# Shaping a minibinder against uroporphyrin-III C-methyltransferase

The target, bacterial uroporphyrin-III C-methyltransferase, is represented by this sequence: MTQIWTKRAYAEAHANDGTRILVDRVWPRGVSKHDLNIAAWEKDVAPSKDLRQWFNHDPGKWDEFRDAYFAELDKRRDAVERIAGQVREGRVTLIYGAKDERHNNAVALKDYLERRSVT

The starting minibinder has 94 residues: MDEKLEELIEALEEIKEKFKKVGDDEDALDDLLDELNDVYSASDEIEDKELKKEVDKIVEEIQDLMYLVYLKMNGIKLTKEIYDKYGNKYGLYQ

Predicted complex (target, then binder):
């Protein structure tokens, strides 16, 4: 099983990142297309605007955010399957903008994809 | 009306008109993405809380248009579904 990585959009891109996929609703502020070096922008897989605003990067809301986000991902099968297809072909690094590297949408999406692959 | 906000609205409208005419020219699309990134950065300079709702709507439009430009630039066809989600509400149609 190929591992799924997560990496901040502001960290340097590396060849070991494999297929780099932006999974935020918004483009990272001040980062050029060249520096971001993504293979895809999967805007549809990002948390809804309402969910993101409610979460507002609050670690105390993490479990509730993750559960709500999983429910949203259940309804976004095309976008999820495009990413899952890439994971089957090799390493995928999910690119995100949030400062909190442990409690963000990319970490939740990684968890979601890994749960699917258990079966 | 806030002078910076009016300038943002005008700049965004000009970019939308260019988008309608750009076709699949990758260099022109790359230029549009840069212009949108610049307008996005300029929107952050509007800190007036009374304008927050208007600025948030403009930022959402900027980001949705950046996505459409990005997709075209990478050879992804803009389907009716994509326009329904990210374009129709701004007067951009298939």
């Amino acid at each position: 099983m190929t591992q799924i990585w997560t990496k901040r959009a502001y960290a340097e891109a590396h060849a070991n990142d494999g297929t780099r996929i932006l999974v935020d609703r918004v483009w990272p502020r001040g980062v050029s297309k060249h520096d971001l070096n993504i293979a895809a922008w999967e805007k549809d897989v990002a948390p809804s605007k309402d969910l993101r605003q409610w979460f507002n990067h609050d670690p105390g809301k993490w479990d509730e955010f993750r559960d709500a986000y999983f429910a949203e991902l259940d309804k976004r099968r095309d976008a999820v399957e495009r990413i899952a297809g890439q994971v089957r072909e090799g390493r995928v690094t999910l690119i995100y903008g949030a400062k909190d590297e442990r409690h963000n949408n990319a970490v939740a999406l990684k968890d979601y994809l890994e749960r699917r692959s258990v079966t | 009306m806030d002078e910076k906000l009016e300038e943002l609205i005008e700049a965004l409208e000009e970019i939308k008109e260019k988008f309608k005419k750009v076709g699949d020219d990758e260099d022109a699309l790359d230029d549009l993405l840069d212009e949108l990134n610049d307008v996005y950065s300029a929107s952050d300079e509007i800190e007036d809380k009374e304008l927050k709702k208007e600025v948030d709507k403009i930022v959402e439009e900027i980001q949705d248009l950046m996505y459409l430009v990005y997709l075209k630039m990478n050879g992804i066809k803009l389907t009716k579904e994509i326009y329904d989600k990210y374009g129709n509400k701004y007067g951009l149609y298939q």

The site combines the target's hydrophobic V26, W27, I38 and W41 with basic residues, including R29, K33, K43 and K49. Binder helix 3 makes most of the initial contacts, assisted by helices 2 and 4. Every structure and binding outcome described here is computed rather than measured. Each round is compared with the parent sequence, the best design up to that point.

## The aromatic residues of helix 3

Round 1 combines Y to F at position 67, Y to F at position 70 and M to R at position 73. Binder Y67 lies against target W41 and K43 and hydrogen bonds to the W41 backbone. Binder Y70 covers target W27, I38, A40 and W41, while M73 meets target K33. The variant is predicted to bind far worse. It cannot be placed reliably on the target, and no single mutation can yet be blamed.

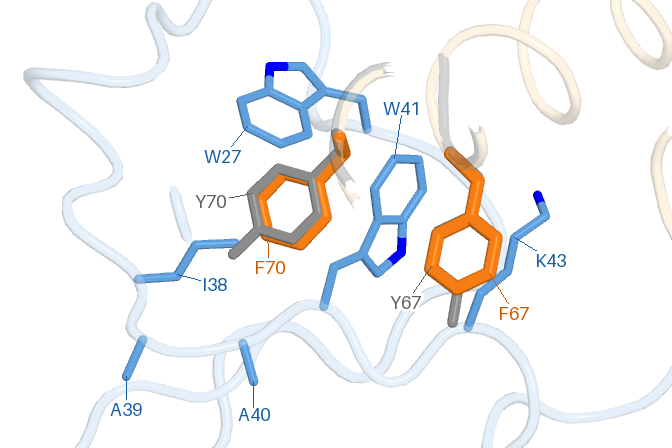
Y to F at positions 67 and 70, overlaid on the parent pose near target W27, I38, W41 and K43, with old side chains gray, new ones orange and target residues blue. Here and below, any dashes link polar atoms that lie close in one sampled model; the text follows the consensus of the predictions, so the two can differ.

Round 2 isolates Y to F at position 67, removing the hydroxyl beside target W41. This alone is predicted to be very harmful. Again no dependable binding mode emerges, suggesting that the backbone hydrogen bond helps anchor the starting design.

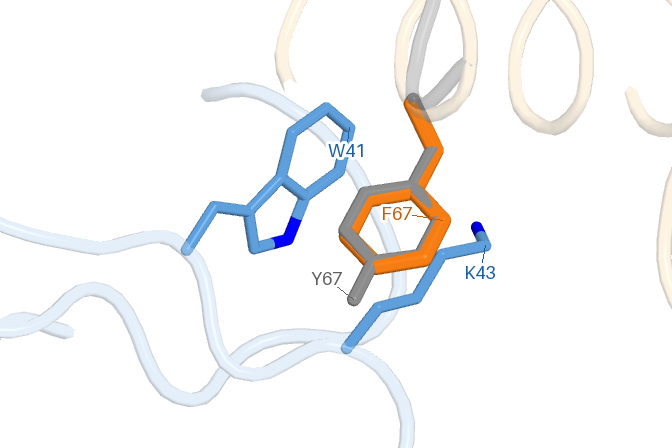
Y to F at position 67, overlaid on the parent pose beside target W41 and K43.

## The target loop and its surroundings

Round 3 changes D to N at position 34, a helix 2 residue with no persistent target contact. Predicted affinity increases, and the mutation is kept. N34 only grazes target G30, but its helix settles differently: binder E26 forms a salt bridge with target K33, and binder L33 and N37 engage target W27. Binder Y40 leaves target R29 for V26 and R52. A neutral amide may be easier than a carboxylate to accommodate near the loop's backbone carbonyls.

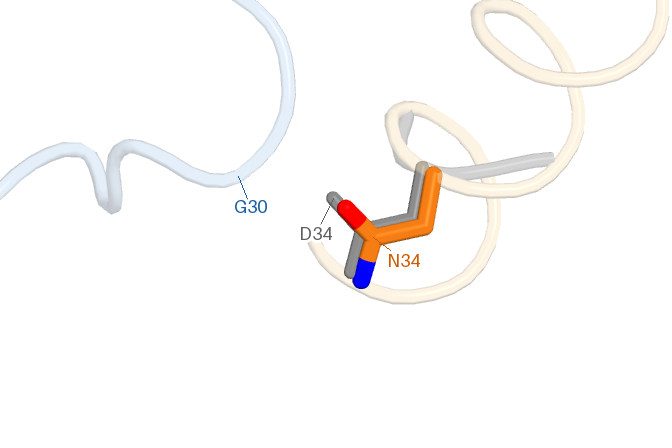
D to N at position 34 near target G30, with the old binder overlaid on the new pose.

Round 4 introduces Y to A at position 40, Q to L at position 63 and D to S at position 64. Binder Y40 touches target V26 and R52, Q63 lies against target R25 and V26, and D64 pairs with target K43. The set is predicted to be harmless but brings no gain, so it is dropped. A40 and S64 make no lasting contacts, while L63 still meets target R25. The contacts do not explain why these losses cost so little.

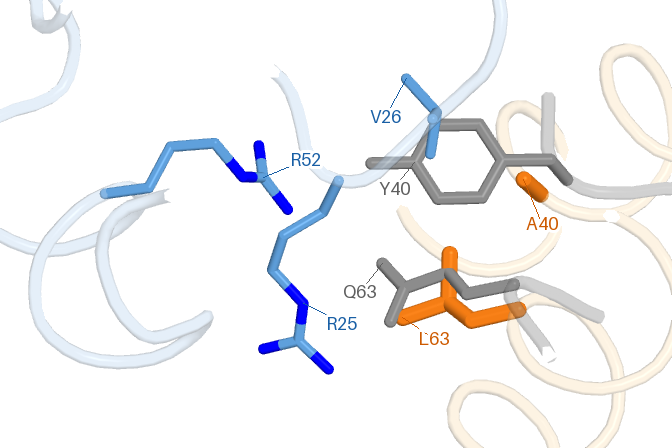
Y to A at position 40 and Q to L at position 63, with target R25, V26 and R52.

Round 5 changes D to E at position 30, where the aspartate just brushes target S32. The variant is predicted to bind more tightly and becomes the parent sequence. E30 rests against target S32 and hydrogen bonds to the backbone of target K33. The extra methylene probably brings the carboxylate within reach of the loop.

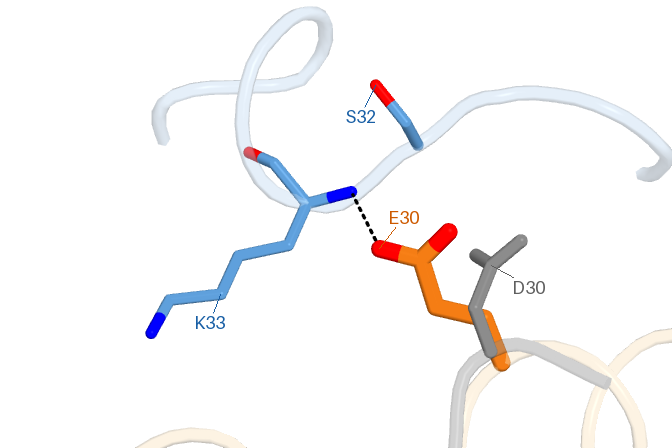
D to E at position 30, beside target S32 and K33.

Round 6 combines Q to D at position 63, M to W at position 73 and Y to R at position 86. Binder Q63 contacts target R25 and V26, M73 contacts target K33, and Y86 skims target K43 and D44. Predicted affinity is essentially unchanged, and the parent sequence stays. D63 forms salt bridges with target R25 and K43, R86 pairs with target D44, and W73 spreads over target W27, S32 and K33. However, binder E30 loses its hold on the loop, which may offset these gains.

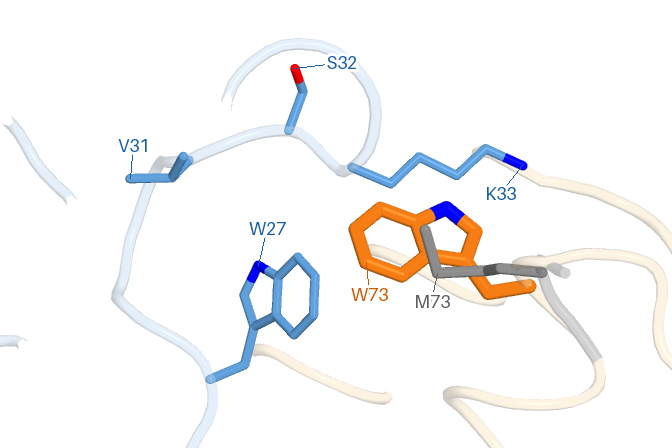
M to W at position 73, with target W27, V31, S32 and K33.

## The middle of helix 2 and the start of helix 3

Round 7 makes three mutations: N to E at position 37, Y to M at position 40 and V to Q at position 55. Binder N37 hydrogen bonds with target W27 and R29, Y40 contacts target V26 and R52, and V55 has no regular partner on the target. The combination is predicted to be very harmful. The binder shifts, leaving E37 scarcely touching target W27, M40 against target R29 and Q55 still unengaged. Binder E30 and L33 lose their loop contacts, a plausible source of the decline.

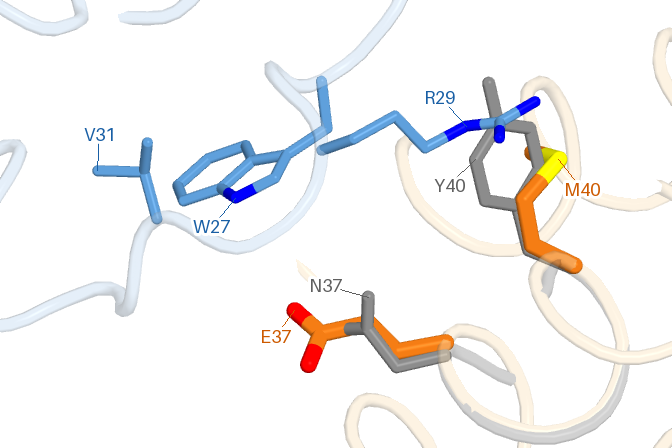
N to E at position 37 and Y to M at position 40 near target W27, R29 and V31, with the old binder overlaid on the new pose.

Round 8 changes only N to F at position 37, replacing the amide that bonds to the backbone of target W27. Predicted affinity decreases sharply. F37 lies against target W27, but the binder moves and its E30 and L33 again disengage. The new aromatic contact apparently cannot compensate.

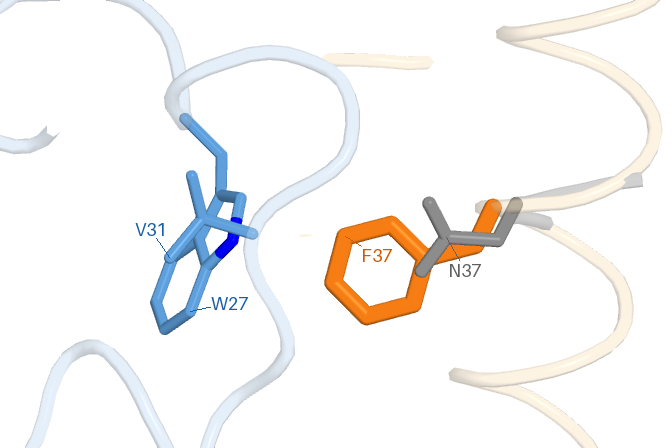
N to F at position 37 near target W27 and V31, with the old binder overlaid on the new pose.

Round 9 joins N to F at position 37 with V to A at position 59 and E to D at position 60. In the parent sequence, N37 engages target W27 and R29, V59 touches target K49, and E60 has no stable target contact. This variant is predicted to bind better, and all three mutations are carried forward. F37 now sits against target V26 and R29, and binder N34 gains contact with target R29 and a hydrogen bond to the G30 backbone. A59 still touches target K49, while D60 remains free.

The effect of phenylalanine thus depends on one or both helix 3 mutations. Shorter side chains there may permit a seating that suits the ring, although their own contacts do not show how.

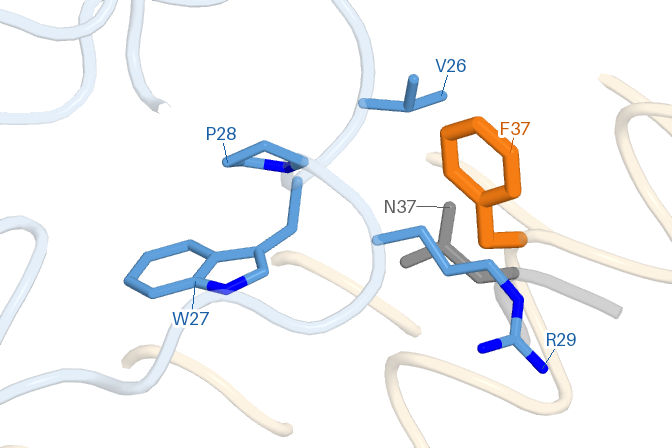
N to F at position 37, with target V26, W27, P28 and R29.

## The hydrophobic centre and the loop edge

Round 10 changes M to V at position 66, where methionine spans target V26 and W41. The variant is predicted to bind more weakly. V66 reaches only target W41, and the binder shifts, losing the loop contacts of its E30 and L33. A short, branched side chain seems unable to bridge this patch.

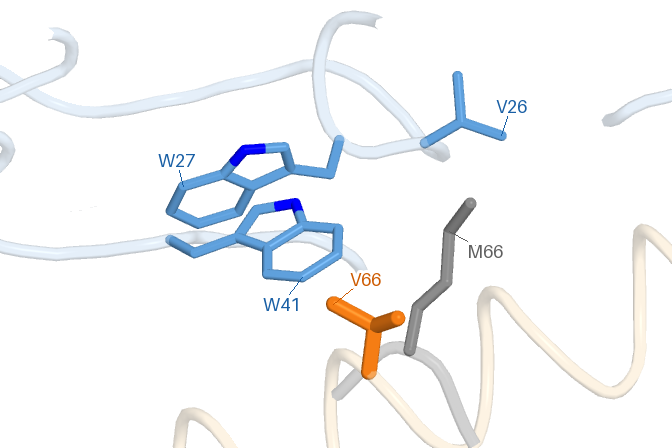
M to V at position 66, with target V26, W27 and W41.

Round 11 changes E to W at position 30, where glutamate holds target S32 and the K33 backbone. The mutation is predicted to be very harmful. W30 covers target G30, V31 and S32 and hydrogen bonds to the V31 backbone instead. Broader contact is apparently a poor substitute for the glutamate's specific bond and its negative charge beside a basic loop.

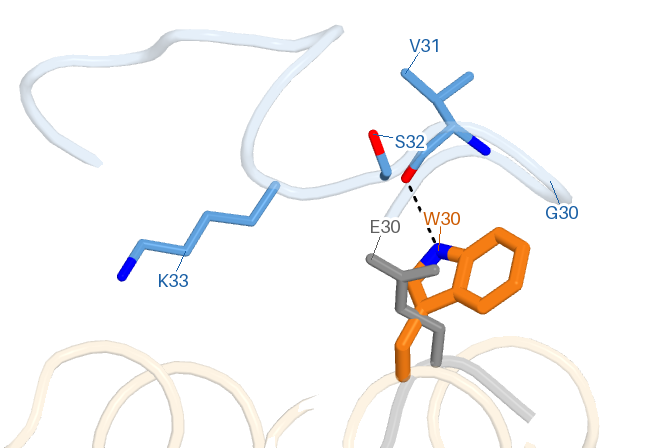
E to W at position 30, with target G30, V31, S32 and K33.

Round 12 changes N to D at position 34, where asparagine touches target R29 and bonds to the G30 backbone. Predicted affinity decreases greatly. D34 loses contact, the pose moves, and binder E30 and L33 detach. Aspartate lacks the amide's hydrogen bond donor, a likely explanation that agrees with round 3.

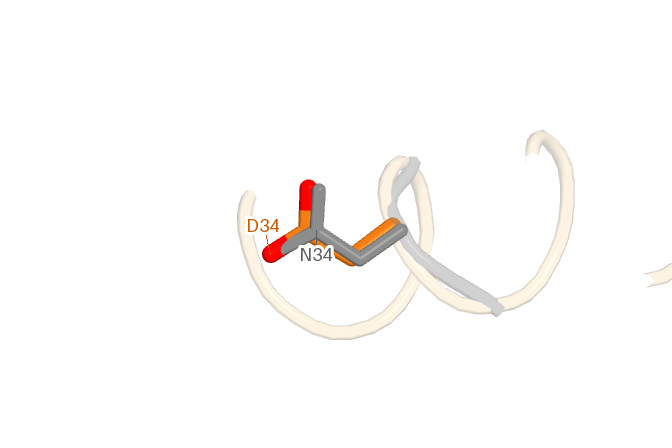
N to D at position 34, with the old binder overlaid on the new pose.

Round 13 changes Y to D at position 40, where tyrosine rests on target V26 and hydrogen bonds to target R52. The variant is predicted to bind far more weakly. Binder D40 and D44 both form salt bridges with target R29, while binder E30 and L33 lose the loop. Attraction to that arginine may draw the helix out of position. Losing the ring seems insufficient as an explanation, since alanine is tolerated within the round 4 combination.

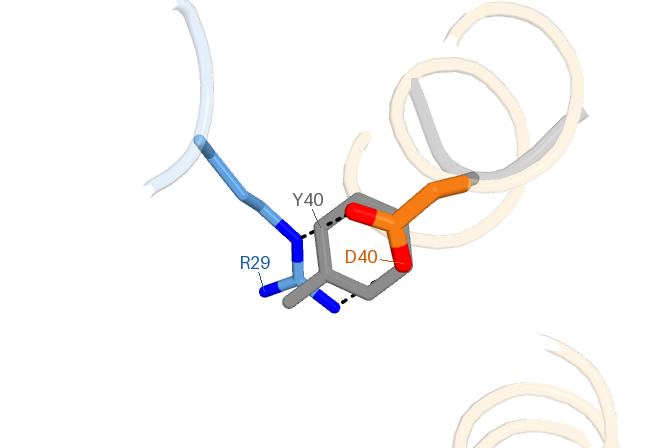
Y to D at position 40 near target R29, with the old binder overlaid on the new pose.

## The rings around target W41

Round 14 changes Y to F at position 70, which lies against target W27, I38 and W41. The mutation is predicted to be harmless, with no advantage, and is not retained. F70 keeps the same partners, so the ring probably matters more than the hydroxyl.

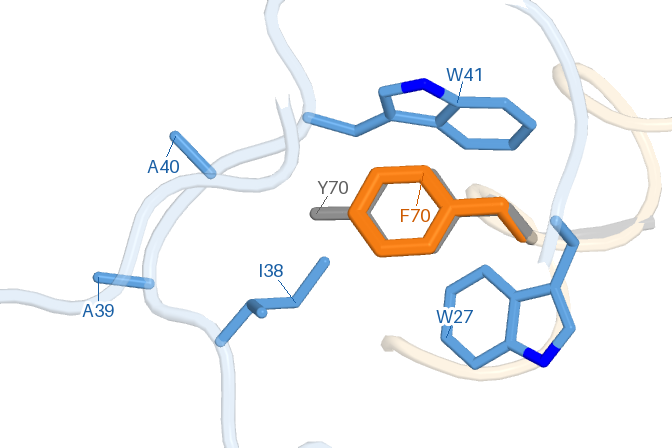
Y to F at position 70, with target W27, I38, A39, A40 and W41.

Round 15 changes Y to H at position 67, where tyrosine leans on target W41 and K43. The variant is predicted to bind much worse. H67 keeps only target K43, and binder N34 loses its contact with target R29. The smaller, more polar ring appears unable to cover the tryptophan.

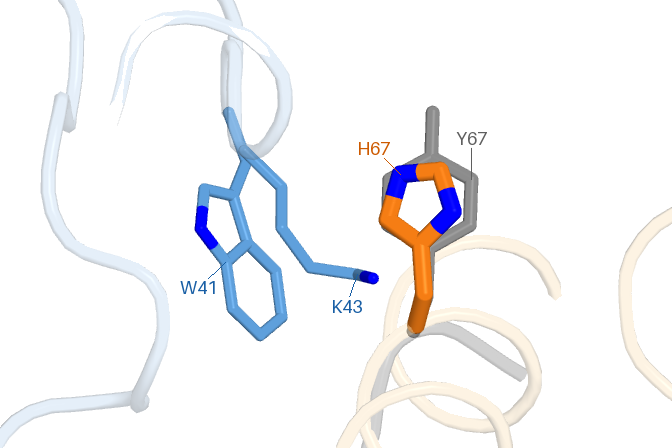
Y to H at position 67, with target W41 and K43.

Round 16 changes Y to W at position 67, again facing target W41 and K43. Predicted affinity holds steady, and tyrosine stays. W67 preserves both contacts, although binder Y70 loses target I38. Tyrosine and tryptophan each offer a large ring system with a hydrogen bond donor, which may distinguish them from histidine and phenylalanine. Phenylalanine, however, is tested only in the starting background.

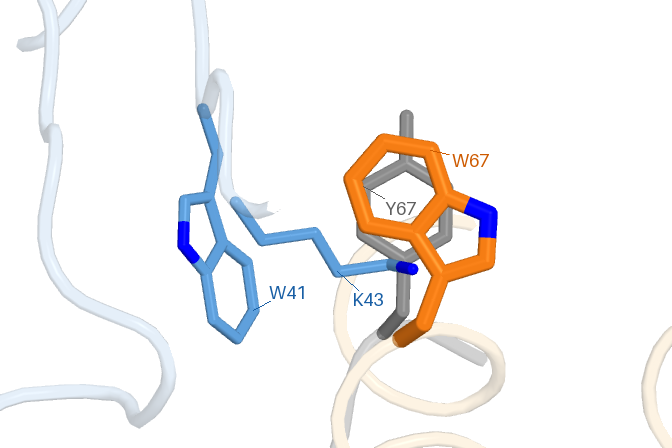
Y to W at position 67, with target W41 and K43.

## The interface as a whole

The best design comes from round 9 and is predicted to bind far better than the start, with a confidently modelled interface. It carries D to E at position 30, D to N at position 34, N to F at position 37, V to A at position 59 and E to D at position 60.

Its sequence is: MDEKLEELIEALEEIKEKFKKVGDDEDALEDLLNELFDVYSASDEIEDKELKKEVDKIADEIQDLMYLVYLKMNGIKLTKEIYDKYGNKYGLYQ

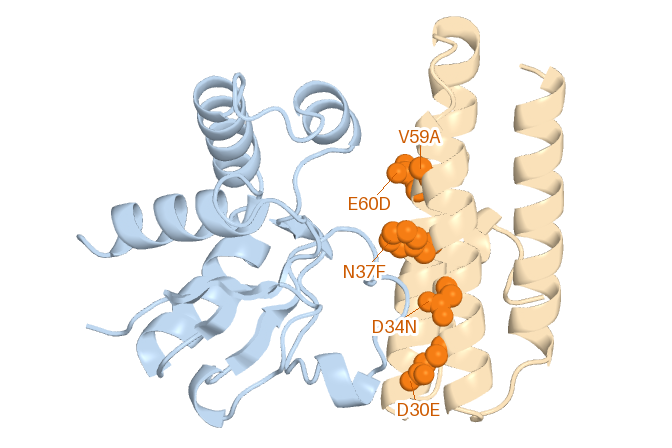
The final complex, with the target pale blue, the binder pale orange and side chains that differ from the start as orange spheres.

The predictions favor a binder that holds the target loop from V26 to K33 with helix 2 while covering target W41 with helix 3. On helix 2, they favor glutamate at 30 and asparagine at 34 for backbone hydrogen bonds, with L33 against target W27. Phenylalanine at 37 is favored only alongside the shorter pair at 59 and 60. On helix 3, they favor a long hydrophobic side chain at 66, tyrosine or tryptophan at 67, and tyrosine or phenylalanine at 70. Acidic binder residues complement the surrounding lysines and arginines, but extra salt bridges do not reliably raise predicted affinity.

The predictions disfavor tryptophan at 30, aspartate at 34 or 40, valine at 66, and histidine or phenylalanine at 67. The recurring warning sign is a shift in pose that pulls binder E30 and L33 off the target loop, even when new contacts appear elsewhere.